The surface this nanobody covers on an HTH luxR-type domain-containing protein from the Chryseobacterium group is built from helices and neighboring loops. The helices offer lysines, aliphatic side chains and a tryptophan, while the loops are rich in asparagines and acidic residues.

Target sequence: MQIDNLNQEVVRLKRLLNKDVFSEETLKDLVDSIQLNDTVFLEKFEVFFPGFFDKVQKISENPLTGSDLKMCAMLKLGFTAKQIAIYTNSSIKSVEGKIYRLRKKLNINTDEDSKAWFIVL

Starting nanobody: QVQLQESGGGLVQAGGSLRLSCAASGSISSLLLMGWYRQAPGKQRELVAHSLDNGYTNYADSVKGRFTISRDNAKNTVYLQMNSLKPEDTAVYYCNAVDSYSGSSADRYWGQGTQVTVSS

Predicted structure:
Amino acid sequence: MQIDNLNQEVVRLKRLLNKDVFSEETLKDLVDSIQLNDTVFLEKFEVFFPGFFDKVQKISENPLTGSDLKMCAMLKLGFTAKQIAIYTNSSIKSVEGKIYRLRKKLNINTDEDSKAWFIVL
Amino acid sequence: QVQLQESGGGLVQAGGSLRLSCAASGSISSLLLMGWYRQAPGKQRELVAHSLDNGYTNYADSVKGRFTISRDNAKNTVYLQMNSLKPEDTAVYYCNAVDSYSGSSADRYWGQGTQVTVSS
Repeated sequence: MQIDNLNQEVVRLKRLLNKDVFSEETLKDLVDSIQLNDTVFLEKFEVFFPGFFDKVQKISENPLTGSDLKMCAMLKLGFTAKQIAIYTNSSIKSVEGKIYRLRKKLNINTDEDSKAWFIVL
Repeated sequence: QVQLQESGGGLVQAGGSLRLSCAASGSISSLLLMGWYRQAPGKQRELVAHSLDNGYTNYADSVKGRFTISRDNAKNTVYLQMNSLKPEDTAVYYCNAVDSYSGSSADRYWGQGTQVTVSS
């Protein structure tokens, strides 16, 4: 992710999630952690969105993997399949396949934008 | 714990309508999800529809446009309006709820079921 794109994503997240609840510095730190360390990202994400992982796991009738949970987190942040592919060093096709299977596990309507489902959760 | 009580099932002719209700009672803090599954003879239980506490609804493809789920969070009650019923909708319909409280014994609860029979 380019530095300008990172700053634009921080501004977007601040507006989307709830205006001044989180400082710009802590939001930037969360987004930076996506490319550094998966464990750190998931830990920081839980601080920003307490209970989110518990909710998605409870909605799924079957256990979600750690890969599933990371995908949920990135969709909650509103990232596109292209952005997710960049962060995870994966192809867009692979990411789209993972999103498809995740939607099935969570019973998300195929006719609706799955990012919206995660954003409002 | 949470108890679920379904009502509204019965026998109806094809093309008809039924409305199912399910009231949750007991030690309820907040219900993340309420919904309906069904099981026809010789088949596995399948999701029909569910409603999250934020208003999001999901439907099985086979019922989209014919069934409508709604809930009254103040009453911890979920409804399933079933229109344009077909013989293939014949099944036992089960209410399902997921409590947002992370208890040690169970987060997901089921009703006893109510029979829906659609005659041709």

Numbering runs sequentially along each chain, without an antibody scheme. All structures, and all verdicts on whether a swap strengthens, weakens or maintains binding, are computed rather than measured.

At the start, the binder's CDR1 and CDR3 loops lie against target K55, K58 and I59, while CDR2 reaches from target N107 and N109 across to W117 and V120. Each trial modifies the reference, the best design so far, and is compared with it.

Trial 1, Y56N/S100K/R108Y, comes out far behind in the prediction. In the reference, binder Y56 rests on target E112 and W117, and binder S100 and R108 hydrogen-bond with target K58. The variant has no reliable pose, and the loss cannot be assigned to one swap.

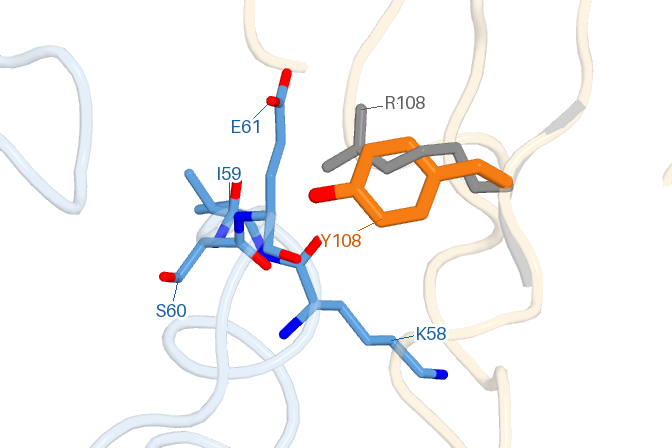
R108Y overlaid on the reference pose near target K58 and I59, with the old side chain gray, the new one orange and target residues blue. In every panel, a dashed line is a polar contact in that particular model; the discussion ignores those that don't recur across predictions.

Trial 2 makes D99E/G103D/A106V in CDR3, and predicted affinity decreases sharply. Binder D99 only grazes target K58, and the other two make no lasting contact. With no dependable model of the variant, contacts leave this unexplained; the loop's shape may change.

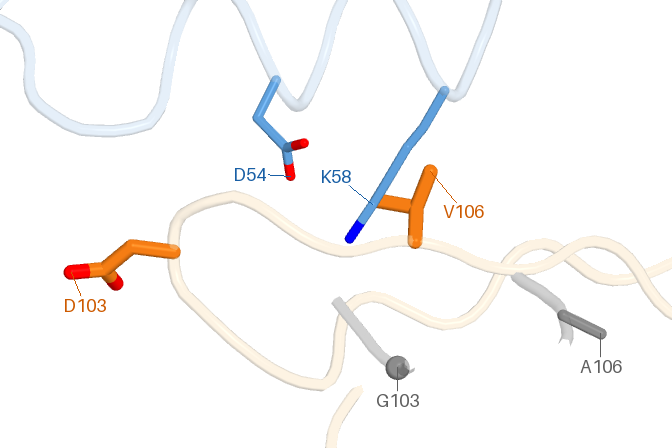
A106V and G103D superimposed on the reference pose, beside target D54 and K58.

With V98M in trial 3, the design falls far behind in the prediction. This CDR3 valine sits against target K58. Methionine, longer and more flexible, yields no convincing pose, suggesting that hydrophobicity alone is insufficient here.

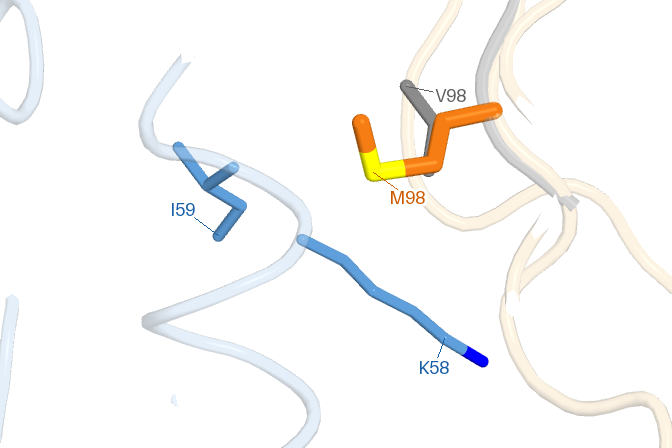
V98M placed on the reference pose, with target K58 and I59.

Trial 4, V98D, brings a large decrease in predicted affinity. Aspartate could in principle pair with target K58, yet no trustworthy complex emerges. The position probably needs a compact nonpolar group against the lysine's hydrocarbon stem.

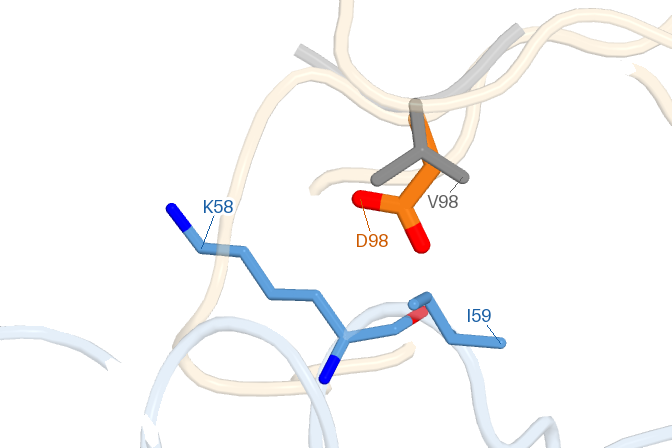
V98D placed on the reference pose, with target K58 and I59.

In trial 5, Y56M in CDR2 comes out behind in the prediction. The tyrosine lies on target E112 and W117 and hydrogen-bonds to the backbone of N109. Methionine has neither ring nor hydroxyl, which may be why its pose is uncertain.

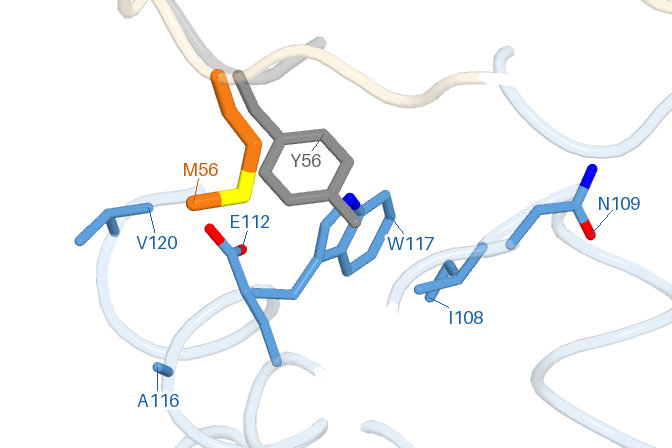
Y56M among target N109, E112 and W117.

Trial 6 combines L52V/T57F/V98I, and predicted affinity increases. In CDR2, binder V52 only brushes target I59 and W117, where leucine pressed against them, and binder F57 skims target N109. Binder I98, branched like valine, stays on target K58. Nearby, binder H50 gains packing and a hydrogen bond with target N107, and binder N54 moves its hydrogen bond from the backbone of target V120 to that of W117, while binder Y59 loses its bond to target N109. CDR2 appears to resettle, though this trial credits no single swap. All three are carried forward.

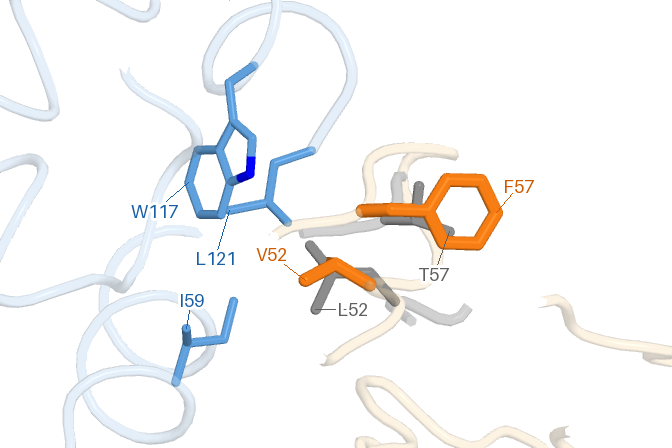
L52V and T57F, with target I59, W117 and L121.

Trial 7, D53S/Y56H/N58R in CDR2, lands far behind the new reference in the prediction. Binder D53 hardly meets the target, but Y56 covers target E112, A116, W117 and V120, and binder N58 bonds to the backbone of target N107 and N109. Disturbing both patches may explain why no firm pose is found.

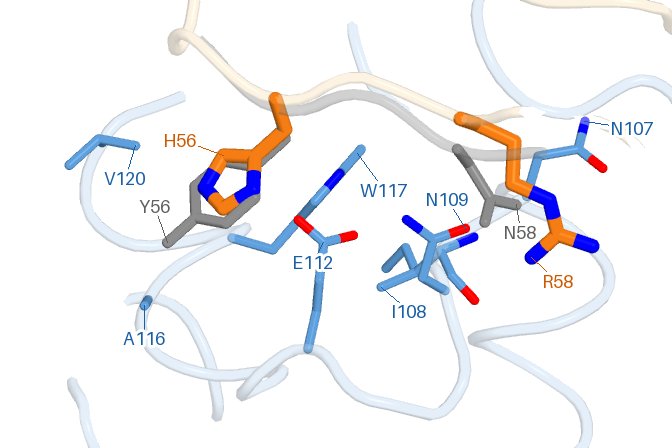
Y56H and N58R, with target N107, N109, E112 and W117.

For V52I/N54S/S102L in trial 8, predicted affinity decreases steeply. Binder I52 reaches target W117 and binder L102, in CDR3, reaches target G51. However, binder S54 keeps only target V120, giving up L121 and the W117 backbone bond, and binder H50 loses its bond to target N107. The added nonpolar contacts apparently fail to compensate.

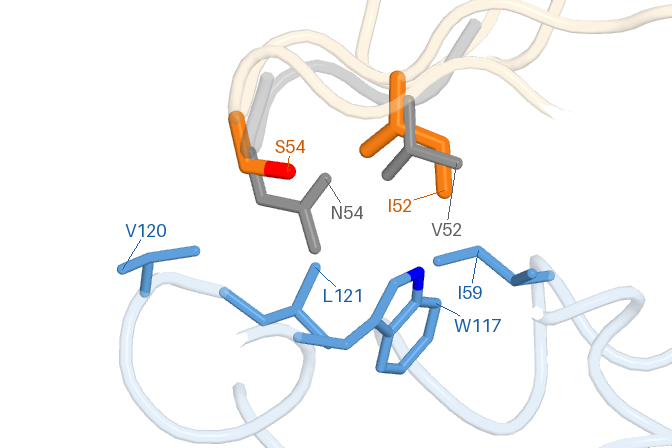
N54S and V52I, with target I59, W117, V120 and L121.

Trial 9, N54F/N58T/R108K, comes out far behind in the prediction. Each replaced side chain hydrogen-bonds to target backbone: N54 at W117, N58 at N107 and N109, and R108 at K58. Such bonds depend on reach and geometry, but without a credible pose their loss remains a guess.

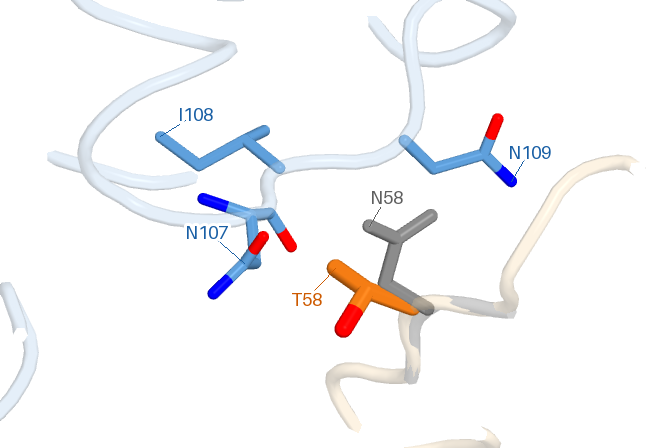
N58T overlaid on the reference pose, beside target N107, I108 and N109.

Trial 10 makes N58F alone, which comes out ahead in the prediction and joins the reference. The asparagine's bonds to the backbone of target N107 and N109 give way to a ring lying against both residues. Binder Y59 regains its backbone bond to target N109, although binder H50 loses packing on target N107. A broad, flat face seems to suit this loop better than the amide does.

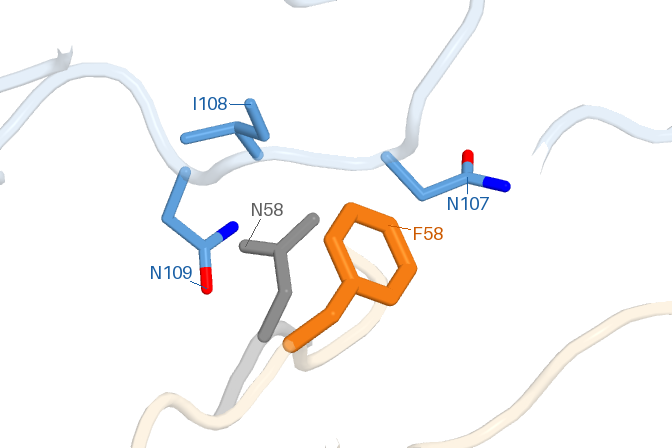
N58F beside target N107, I108 and N109.

In trial 11, N54S decreases predicted affinity. Serine still touches target V120 but loses L121 and the hydrogen bond to the W117 backbone. It is probably too short to do the asparagine's work at this end of the helix.

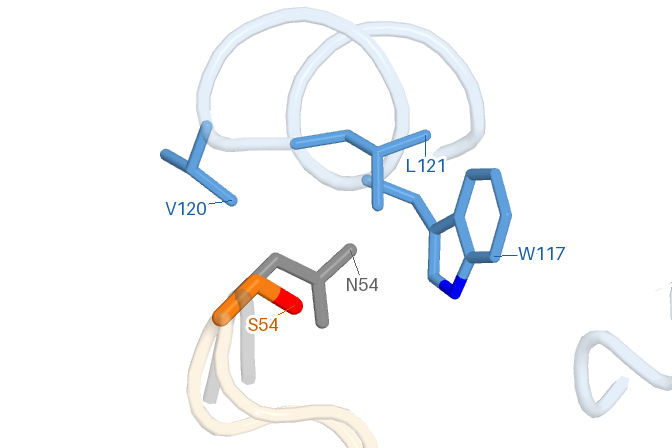
N54S with target W117, V120 and L121.

Trial 12, H50Y/Y101E/D107F, ends far behind in the prediction. In the reference, binder H50 in CDR2 lightly meets target L106 and N107, while binder Y101 grazes target K58 and binder D107 lies against it. Added bulk or rearranged charge could be responsible, but the pose is too uncertain to tell.

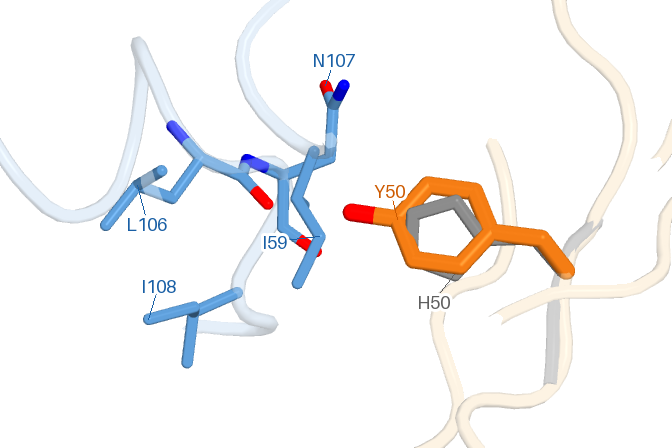
H50Y superimposed on the reference pose, near target I59, L106 and N107.

With Y59S in trial 13, predicted affinity is essentially unchanged, and the reference keeps its tyrosine. This CDR2 position loses its backbone bond to target N109, but binder F57 forms one instead, while binder F58 slips off that residue. Since main chain supplies these bonds, the tyrosine ring seems to matter little.

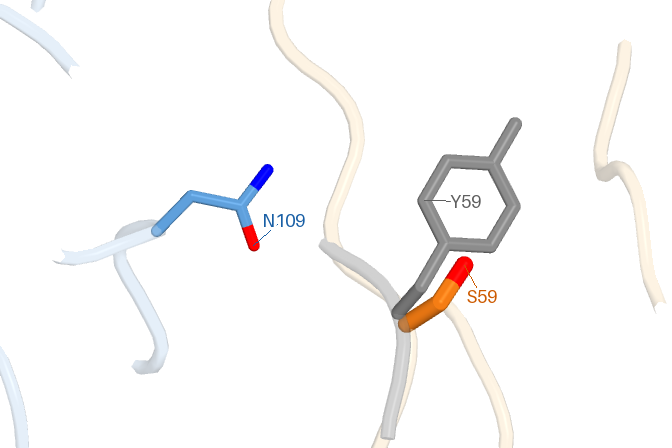
Y59S next to target N109.

Trial 14, F58D, produces a large decrease in predicted affinity. Aspartate contacts target I108 and bonds to the backbone of N109 and T110, and binder Y56 and K64 also gain hydrogen bonds. These plausibly fail to repay the lost ring and the cost of stripping water from a charge near target D111 and E112.

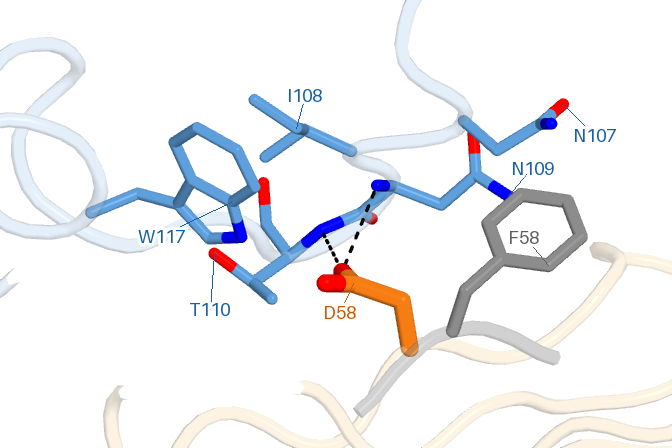
F58D with target N107, I108, N109 and T110.

In trial 15, S100L in CDR3 comes out far behind in the prediction. Serine only skims target D54 and K58, whereas leucine leans on target K55 and bonds through its backbone to K58. These added contacts do not explain the result.

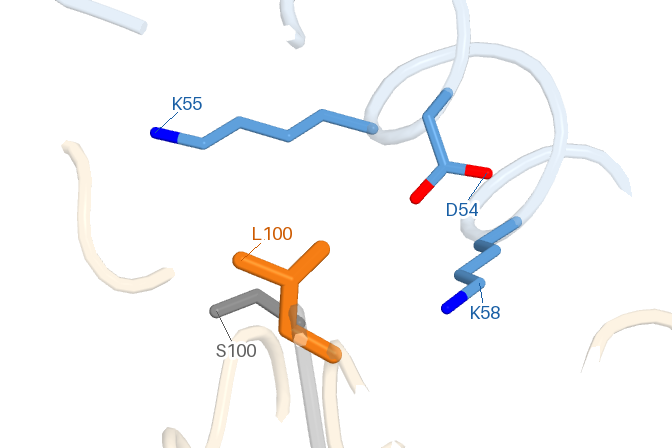
S100L near target D54, K55 and K58.

Trial 16, V52L, restores the starting residue, and predicted affinity decreases. Leucine fits more closely against target I59 and W117, but binder N54 loses its hold on target W117, V120 and L121. The larger side chain likely props CDR2 away from that helix end.

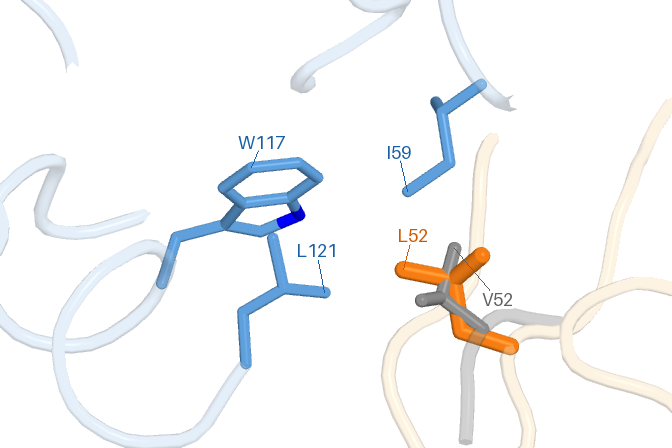
V52L with target I59, W117 and L121.

Trial 17, F57T/F58N/I98V, returns three positions to their starting residues and comes out behind in the prediction. Contacts at binder positions 57 and 98 scarcely change. Binder N58 recovers its bonds to the target loop, while binder Y59 loses its own to target N109. This mirrors trial 10, though the other swaps may contribute.

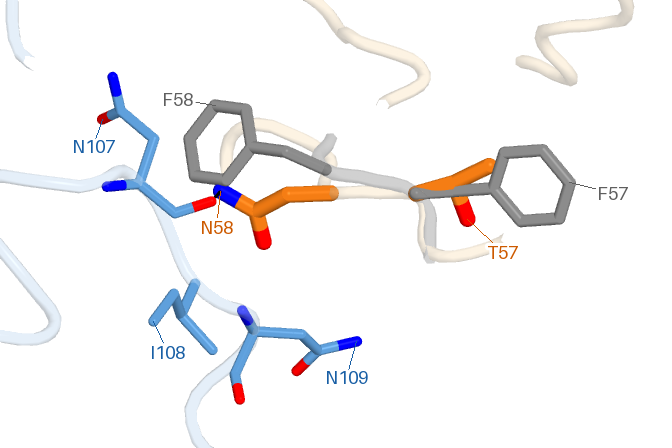
F58N and F57T beside target N107, I108 and N109.

The best design is that of trial 10, carrying L52V/T57F/N58F/V98I. It comes out far ahead of the start in the prediction, with an interface modelled at moderate confidence.

Final nanobody: QVQLQESGGGLVQAGGSLRLSCAASGSISSLLLMGWYRQAPGKQRELVAHSVDNGYFFYADSVKGRFTISRDNAKNTVYLQMNSLKPEDTAVYYCNAIDSYSGSSADRYWGQGTQVTVSS

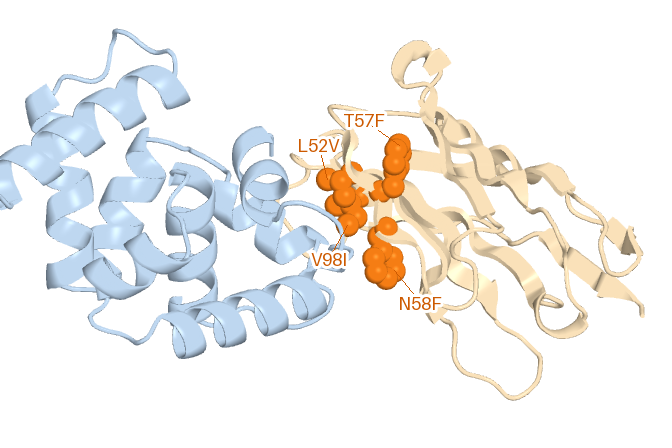
The whole final complex, target pale blue and binder pale orange, with side chains that differ from the start as orange spheres.

Against this target, the predictions favor a CDR2 with a small valine at 52, an asparagine at 54 that reaches the backbone of target W117, a tyrosine at 56 over target E112, A116 and W117, and a phenylalanine at 58 against target N107 and N109. Binder position 59 tolerates serine. In CDR3, they favor a branched nonpolar residue at 98 against target K58, which binder D107 and R108 also engage. Untested alone or in combination, but retained, are binder L32 and L33 on target I59, and framework Y37, L47 and K64 on target E61, N107 and D111 respectively, the last a salt bridge.

The predictions disfavor aspartate at binder 58 or 98, methionine at 56 or 98, leucine at 52 or 100, and serine at 54. An extra hydrogen bond or closer packing at one position is no assurance of higher predicted affinity, especially when it costs a neighbor its contacts.